Scientist: The target is a bacterial polymer-forming cytoskeletal protein: MKASPRTISIINKGCHLEGNFDFKGYLIVAGTLKGTLNADTVITEEGSTITATITSTFLTVAGAFRGEITTTDTLTLLKTSDVSACIRCGKLIIEEGCTVNGKICALPRRS

The starting antibody Fv, numbered sequentially along each chain, is: VH: QVQLQQPGAELVKPGASVKLSCKASGYIFEGSSIHWVKQRPGHGLEWIGEIKIEDGTTNYNEKIQKKATLTADKSSSTAFMQLSSLTSEDSAVYYCARSHPLPQFDVWGAGTTVTVSS VL: DILLTQSPAILSVSPGERVSFSCRASQSIENQLHWYQQRTNGSPRLLIKYVTLSASGIPSRFSGSGSGTDFTLSINSVESEDIANYYCQQSYDDLLTFGSGTKLEIK

Backbone model:
């Protein structure tokens, strides 16, 4: 089945945002974000800084994160990530080399 | 450290099939897609297709004659491309490349040179 | 399918000069344009993703710009190690396509 073209939202390097954000689809964060974030799939870039309560289906972290994470399917922490958070997720993938501090709680399995 | 390892060369006869391997290391294989890209001598790059490792879903380039079948073995962290009914036009370097979750290719293998001898 | 046209086919510049590579899409691909470097006998290497985001470990002399259909990769001071072919690639459509490439030569 052929998928429709996807739109990718990007918070560029040098952007500094604070507030409550709701996205559908894909969000790439290369800049600085503070507050709350709800999205389907979030990808943070090396050099990004997020201080937030985040709720997503998928989250991949390559930058700095502080706060709370609820990721209902897969949370992936890449080797460049530096995470200090209360984490709730369905599946956790941690690459060798990342820094993780805080609490990690498994969510019940989802269909 | 993150690597995709491919054999350097394959010599095959016209009409035969070949199965090319792409062994991943240094990252969690299941969380990625593996793409295959063809480059004929003196030519640019042509995308062949993708396999999503977690569920085995494939997506092929519909604008070229289908010669490739993509598979993966999670237990050995290896992706495969079988090329069938080879002709001299299939002589090329074949790269594997990783994407996750979006299709830009951040890690590439060194490529396998396939030579179809007449 | 989405055609990516790169021009010129060959760029010859002196060391230290600024160089720009052009990639034009046959339709809008929004920000879904990526750049690769391929040195002789080497594999492609991701330089820039999503028009402007540098890949990990890429020197700051590389930058990207553009949107929609018209995209540019720039090297602000060319070095001898930059001799290579440069390709653009789009990911807007499920059928991924590459540009024809531009070869950089240093005089």
């Amino acid at each position: 089945m052929k998928a429709s073209p996807r739109t990718i939202s990007i918070i560029n390097k040098g952007c500094h945002l604070e507030g409550n954000f709701d996205f559908k689809g894909y969000l790439i964060v290369a800049g600085t974000l503070k507050g709350t974030l709800n999205a389907d799939t979030v990808i943070t870039e090396e050099g990004s800084t997020i201080t937030a309560t985040i709720t997503s289906t998928f989250l991949t972290v390559a930058g700095a994160f502080r706060g709370e994470i609820t990721t209902t399917d897969t949370l992936t922490l890449l080797k460049t990530s530096d995470v200090s958070a209360c984490i709730r997720c369905g599946k956790l993938i941690i690459e060798e080399g990342c820094t993780v501090n805080g609490k990690i709680c498994a969510l019940p399995r989802r269909s | 450290q993150v690597q995709l390892q491919q054999p350097g060369a394959e010599l095959v006869k016209p009409g035969a099939s070949v199965k090319l391997s792409c062994k991943a290391s240094g990252y969690i294989f299941e969380g990625s897609s593996i793409h295959w890209v063809k480059q004929r001598p003196g030519h640019g790059l042509e995308w062949i297709g993708e396999i999503k490792i977690e569920d085995g879903t494939t997506n092929y380039n519909e604008k070229i004659q289908k010669k490739a079948t993509l598979t993966a073995d999670k237990s050995s962290s290896t992706a495969f491309m079988q090329l069938s009914s080879l002709t001299s036009e299939d002589s090329a370097v074949y790269y594997c490349a990783r994407s996750h979750p979006l299709p830009q290719f951040d890690v590439w293998g060194a490529g396998t040179t396939v030579t179809v001898s007449s | 399918d989405i055609l990516l046209t790169q021009s010129p086919a060959i760029l010859s510049v002196s060391p230290g000069e600024r160089v720009s590579f052009s990639c034009r899409a046959s339709q809008s691909i929004e920000n879904q344009l990526h750049w690769y470097q391929q040195r002789t006998n080497g594999s492609p290497r991701l330089l820039i993703k999503y028009v402007t985001l540098s890949a990990s470990g890429i020197p700051s002399r590389f930058s990207g710009s553009g949107s929609g259909t018209d995209f540019t990769l720039s090297i602000n001071s060319v070095e001898s190690e930059d001799i290579a072919n440069y390709y653009c690639q789009q990911s807007y459509d499920d059928l991924l396509t590459f540009g024809s490439g531009t070869k950089l030569e240093i005089k």

Where does it sit?

Colleague: On a patch of target strands bearing I8, I10, Y26, I28 and I43, with E45 and the loop residues P5 and R6 nearby. Every structure and outcome we discuss is computed, not measured.

Scientist: Heavy-chain G31 has no steady contact, while light-chain Q32 touches target I8 and hydrogen-bonds to the R6 backbone. What about G31L with Q32H?

Colleague: The pair is predicted to be advantageous and becomes the parent. Histidine keeps both contacts, and leucine takes over target I93 from heavy-chain I28. Light-chain T52 and L53 also engage target N12 and I28, respectively. Added nonpolar burial may help, though neither replacement is tested alone.

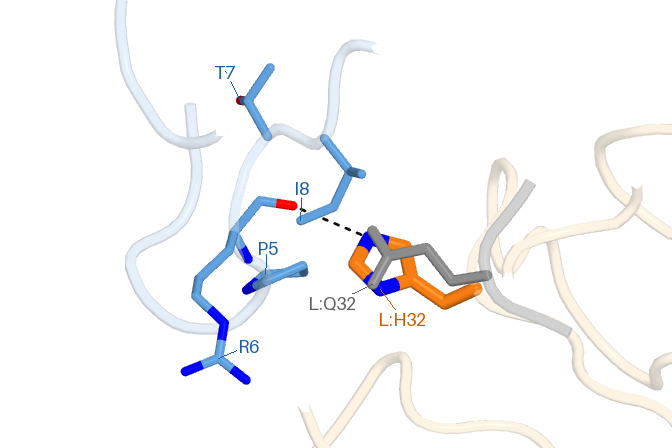
Light-chain Q32H beside target R6 and I8, with the old side chain gray, the new one orange and the target blue. The close-ups each come from a single predicted structure, whose polar contacts are dashed; the description keeps to bonds found in a majority of the models.

Scientist: Heavy-chain L102 rests against target Y26, I28 and I43. Light-chain K49 forms a salt bridge with target E45, and L53 meets target I28. Suppose they become L102I, K49N and L53S?

Colleague: That variant falls far behind in the prediction, with no reliable placement on the target. Removing both a charge pair and a hydrophobic contact could be responsible.

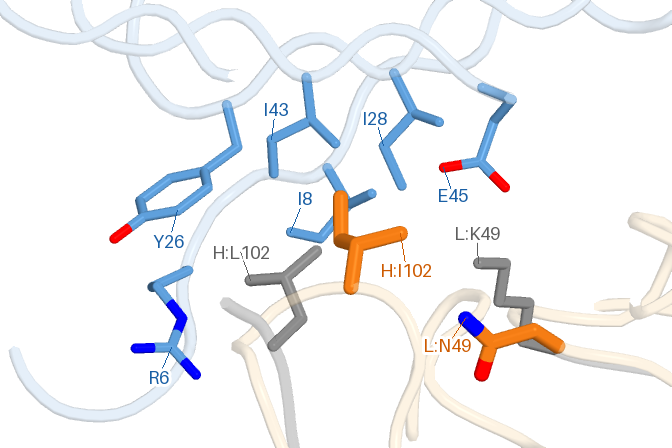
Heavy-chain L102I and light-chain K49N overlaid on the parent's pose, near target Y26, I28, I43 and E45.

Scientist: Heavy-chain H100 grazes target T60, light-chain T52 hydrogen-bonds to target N12, and light-chain L53 touches target I28. How do H100F, T52V and L53I fare?

Colleague: The modelled interface improves, giving a new parent. Phenylalanine covers target T60 and L78. Valine gives up a side-chain hydrogen bond but keeps the backbone one and meets target I10, which light-chain Y50 releases. Isoleucine spans target I10, I28 and E45. Together they probably suit this greasy surface better.

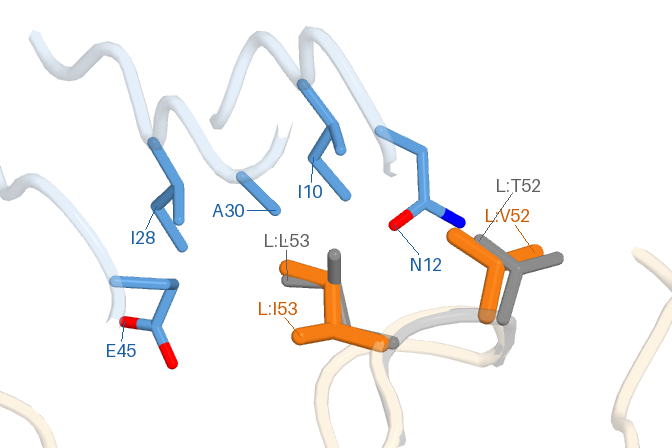
Light-chain L53I and T52V by target I10, N12, I28 and E45.

Scientist: Take heavy-chain L102F, on target Y26, I28 and I43, with light-chain H32M, at target R6 and I8, and light-chain Y92W, on target P5.

Colleague: The calculation disfavors it. Tryptophan keeps P5, but phenylalanine loses target I28, and methionine cannot make the hydrogen bond to R6. Either loss might matter.

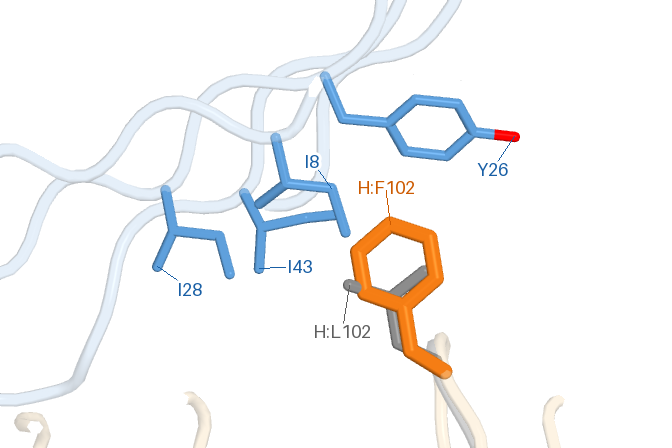
Heavy-chain L102F among target Y26, I28 and I43.

Scientist: Heavy-chain Y27 brushes target E95, heavy-chain F100 covers target T60 and L78, and light-chain D93 pairs with target K2. What of Y27E, F100G and D93F?

Colleague: They come out behind in the prediction. Light-chain F93 lies along target M1 to A3, but the salt bridge is gone, glycine abandons its patch, and glutamate faces the like charge of E95. The new terminal contacts apparently cannot compensate.

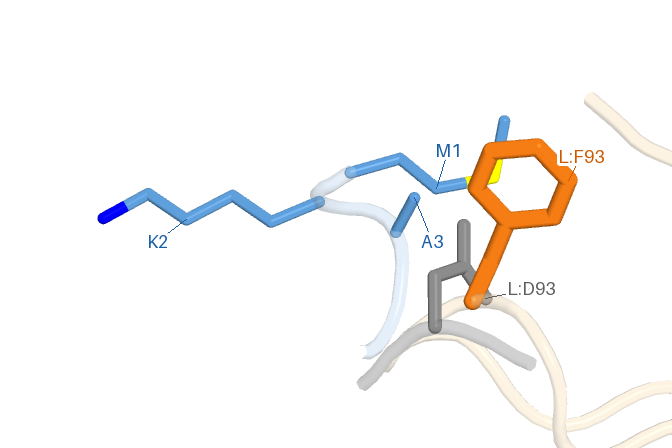
Light-chain D93F beside target M1, K2 and A3.

Scientist: Light-chain E30 hardly reaches target R6, whereas I53 spans target I10, I28 and E45. And with E30D and I53S?

Colleague: The modelled interface deteriorates sharply. Aspartate makes no steady contact, serine retains only I10, and light-chain V52 and S56 lose target I10 and E46, respectively. Serine is probably too small and polar for this spot.

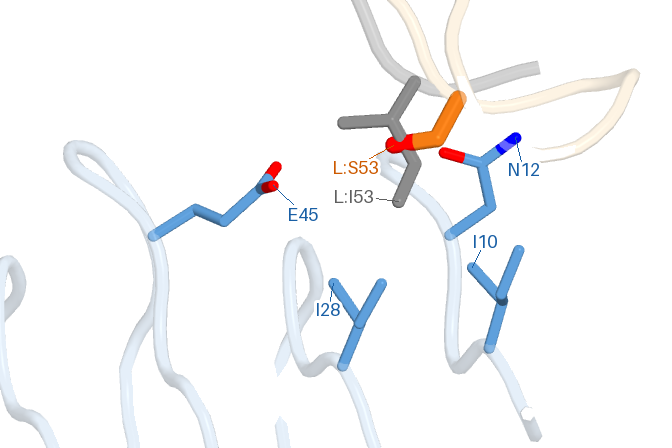
Light-chain I53S near target I10, I28 and E45.

Scientist: What about heavy-chain F100Y, over target T60 and L78, plus light-chain Y50D, where the ring lies on target I8 and I28?

Colleague: That is predicted to be severely damaging, and no dependable pose emerges. A carboxylate against two isoleucines seems the likelier problem, though the added hydroxyl could contribute.

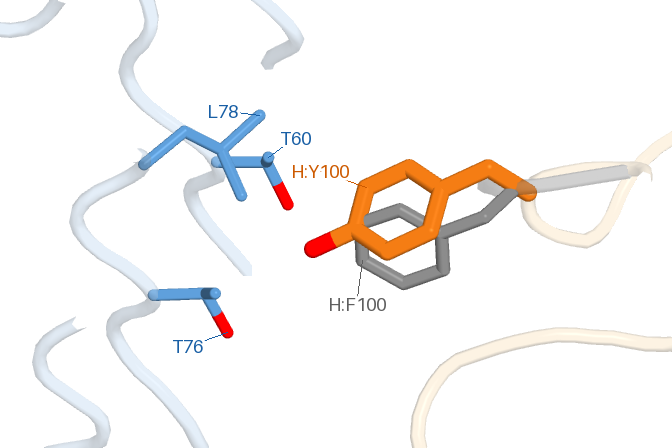
Heavy-chain F100Y superimposed on the parent's pose, by target T60, T76 and L78.

Scientist: Heavy-chain I28 leans on target E95; heavy-chain T57 and light-chain A55 have no steady partner. What do I28L, T57K and A55M do?

Colleague: They are predicted to be tolerated, with no gain, so the parent stays. Leucine keeps E95 and adds a backbone hydrogen bond, while the other two remain unengaged. Light-chain S54 gains a bond to target K13 as S56 loses its bond to E46.

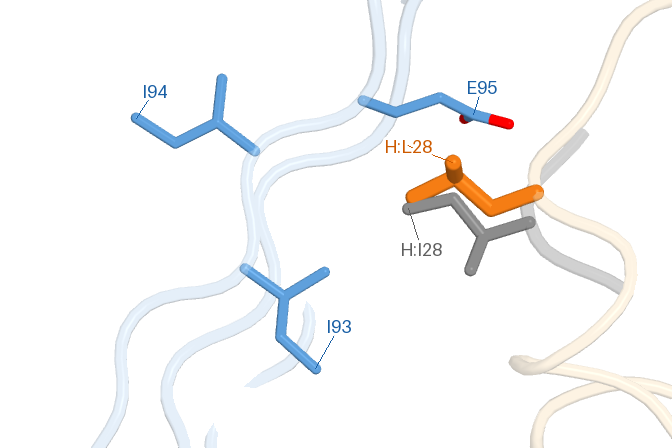
Heavy-chain I28L beside target I93 and E95.

Scientist: And just heavy-chain I28L, at target E95, with the noncontacting T57K?

Colleague: The prediction is again level with the parent. The same backbone bond appears, seemingly worth little, and the light-chain methionine makes no evident difference.

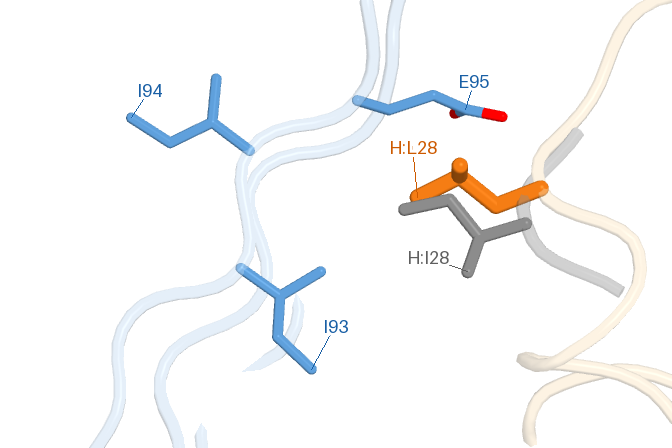
Heavy-chain I28L near target I94 and E95.

Scientist: Consider heavy-chain I28Y, at target E95, with light-chain H32Y, at target R6 and I8, and light-chain V52K, at target I10 and N12.

Colleague: The calculation strongly disfavors that. Heavy-chain Y28 shifts to target I93 and light-chain Y32 adds P5, but lysine loses I10 and scarcely reaches N12. Light-chain N31 also loses its hydrogen bond to the target I8 backbone. A long, charged residue may disturb this stretch.

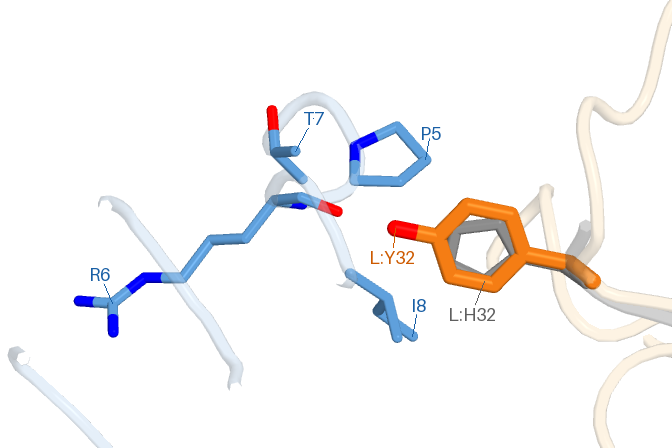
Light-chain H32Y by target P5, R6 and I8.

Scientist: Heavy-chain L102 sits on target Y26, I28 and I43, and light-chain I53 on target I10, I28 and E45. What if we make L102V and I53F?

Colleague: The variant lands far behind in the prediction, its pose uncertain. All stays hydrophobic, so shape may be at fault: valine could fall short, or phenylalanine could crowd its neighbors.

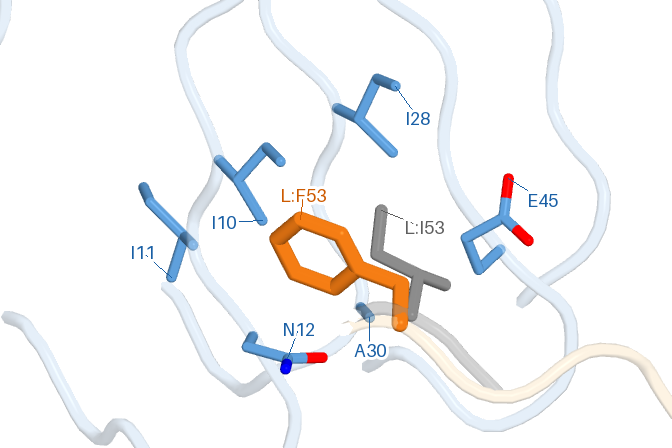
Light-chain I53F laid onto the parent's pose, near target I10, I28 and E45.

Scientist: How about light-chain Y50R, on target I8 and I28, with V52I, at target I10 and N12?

Colleague: It is predicted to be highly damaging, without a trustworthy pose. As with aspartate, placing a charge on those isoleucines is the probable cost.

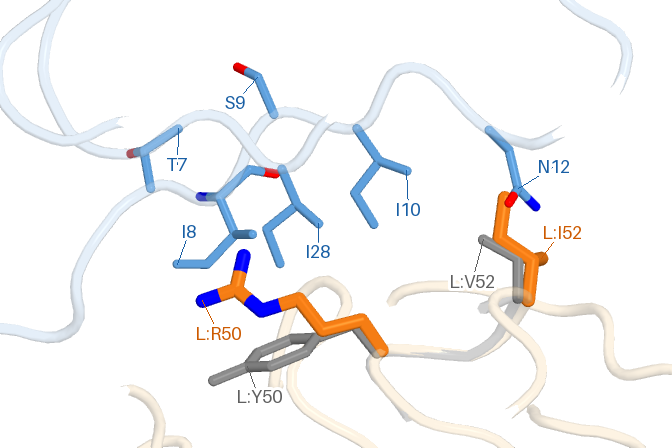
Light-chain Y50R and V52I overlaid on the parent's pose, by target I8, I10, N12 and I28.

Scientist: Heavy-chain D55 and Q104 lack steady contacts. Suppose D55T and Q104E join heavy-chain I28L, at target E95?

Colleague: The modelled interface holds about even. Neither polar replacement engages the target. Leucine's backbone bond returns and heavy-chain E54 pairs with target K91, without evident benefit.

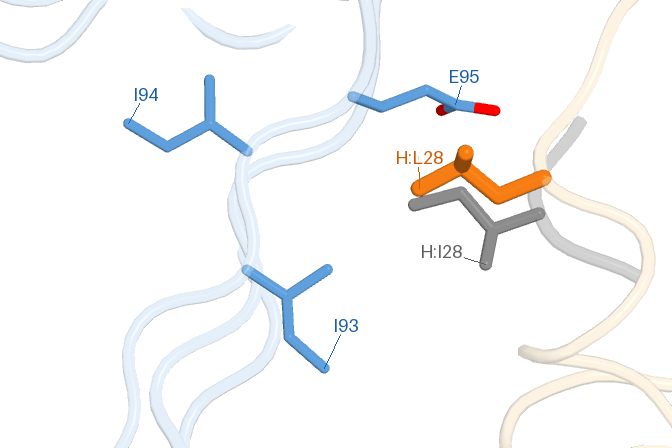
Heavy-chain I28L next to target I93, I94 and E95.

Scientist: What about heavy-chain L102I, against target Y26, I28 and I43, with light-chain V52I, against target I10 and N12?

Colleague: Both are predicted to be tolerated, though no better. Each isoleucine preserves the old contacts, and the light-chain one also presses on N12. This suggests that their earlier setbacks came from the accompanying replacements.

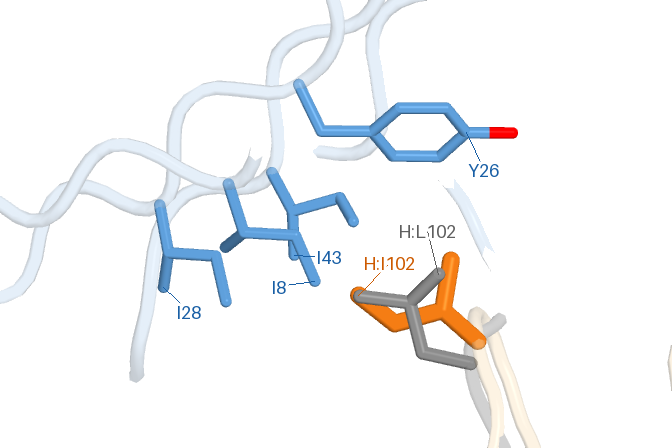
Heavy-chain L102I among target I8, Y26, I28 and I43.

Scientist: Light-chain Y50 covers target I8 and I28, and S56 hydrogen-bonds to target E46. What happens with Y50W and S56A, plus heavy-chain I28L at target E95?

Colleague: The calculation finds little difference. Tryptophan covers the same isoleucines, and leucine behaves as before. Alanine forfeits the E46 bond, which appears dispensable.

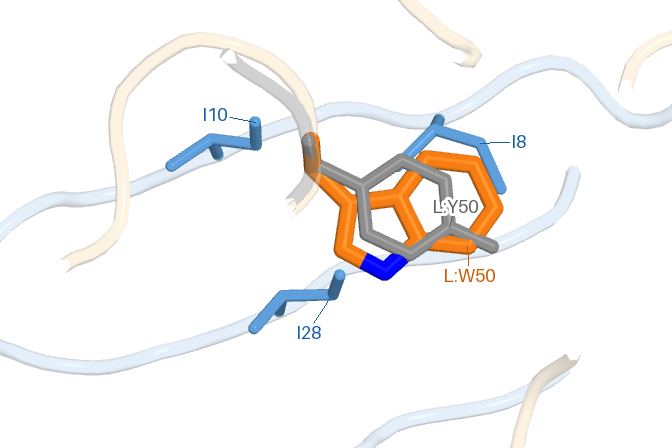
Light-chain Y50W by target I8, I10 and I28.

Scientist: Light-chain N31 bonds to the target I8 backbone, and Y50 lies on target I8 and I28. How do N31E and Y50A compare?

Colleague: The modelled interface deteriorates. Glutamate loses the hydrogen bond, and alanine only skims target I10 and I28. Both losses plausibly count.

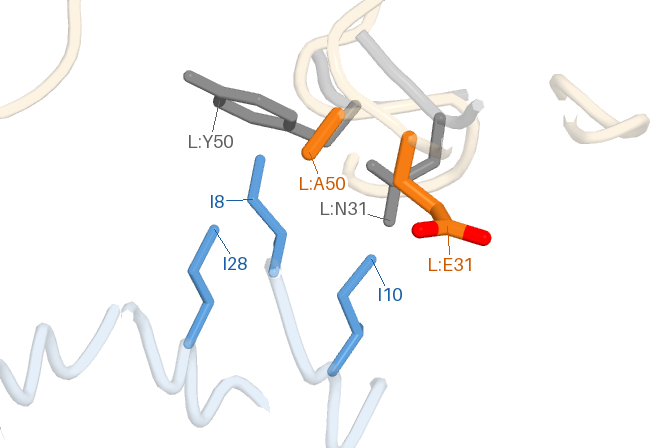
Light-chain Y50A and N31E near target I8, I10 and I28.

Scientist: Take light-chain Y50L, on target I8 and I28, I53L, on target I10, I28 and E45, and Y92F, on target P5.

Colleague: They draw level with the parent in the prediction. Light-chain L50 meets I8 and I10, L53 keeps I10 and I28, and F92 keeps P5. Position 50 therefore seems to need hydrophobic bulk more than a ring.

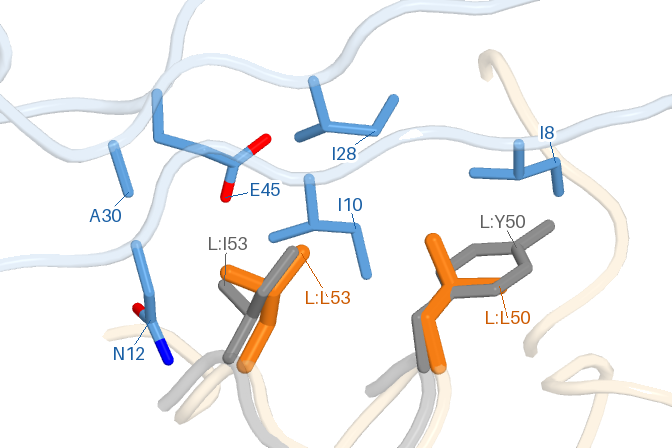
Light-chain I53L and Y50L by target I8, I10, I28 and E45.

Scientist: Which design is best overall?

Colleague: The parent carrying heavy-chain G31L and H100F and light-chain Q32H, T52V and L53I. It comes out far ahead of the start in the prediction, with a confidently modelled interface: VH: QVQLQQPGAELVKPGASVKLSCKASGYIFELSSIHWVKQRPGHGLEWIGEIKIEDGTTNYNEKIQKKATLTADKSSSTAFMQLSSLTSEDSAVYYCARSFPLPQFDVWGAGTTVTVSS VL: DILLTQSPAILSVSPGERVSFSCRASQSIENHLHWYQQRTNGSPRLLIKYVVISASGIPSRFSGSGSGTDFTLSINSVESEDIANYYCQQSYDDLLTFGSGTKLEIK

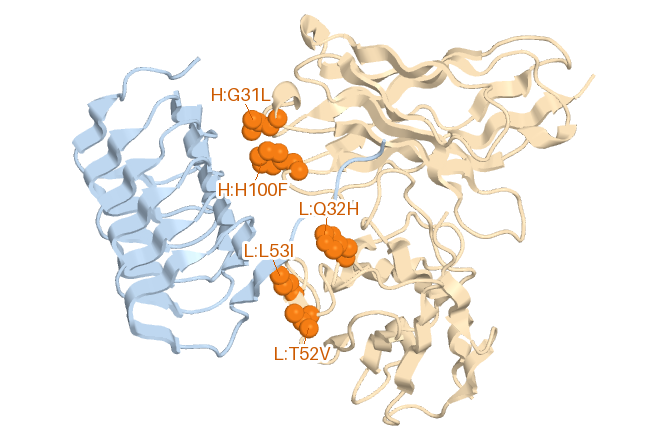
The final complex, with the target pale blue, the binder pale orange and the changed side chains as orange spheres.

Scientist: So what does this target want?

Colleague: The predictions favor well-fitted hydrophobic cover over target I8, I10, Y26, I28 and I43. That means leucine or isoleucine at heavy-chain 102 and light-chain 53, valine or isoleucine at light-chain 52, and tyrosine, tryptophan or leucine at light-chain 50. Heavy-chain F100 and L31 extend the cover to target L78 and I93.

Around it, the favored designs keep light-chain N31 and H32 bonded to the target backbone, and light-chain K49 and D93 paired with target E45 and K2. Though the replacements come in groups, the predictions argue against charge at light-chain 50 or 52, very small residues at light-chain 50 or 53 or heavy-chain 100, and phenylalanine at heavy-chain 102 or light-chain 53.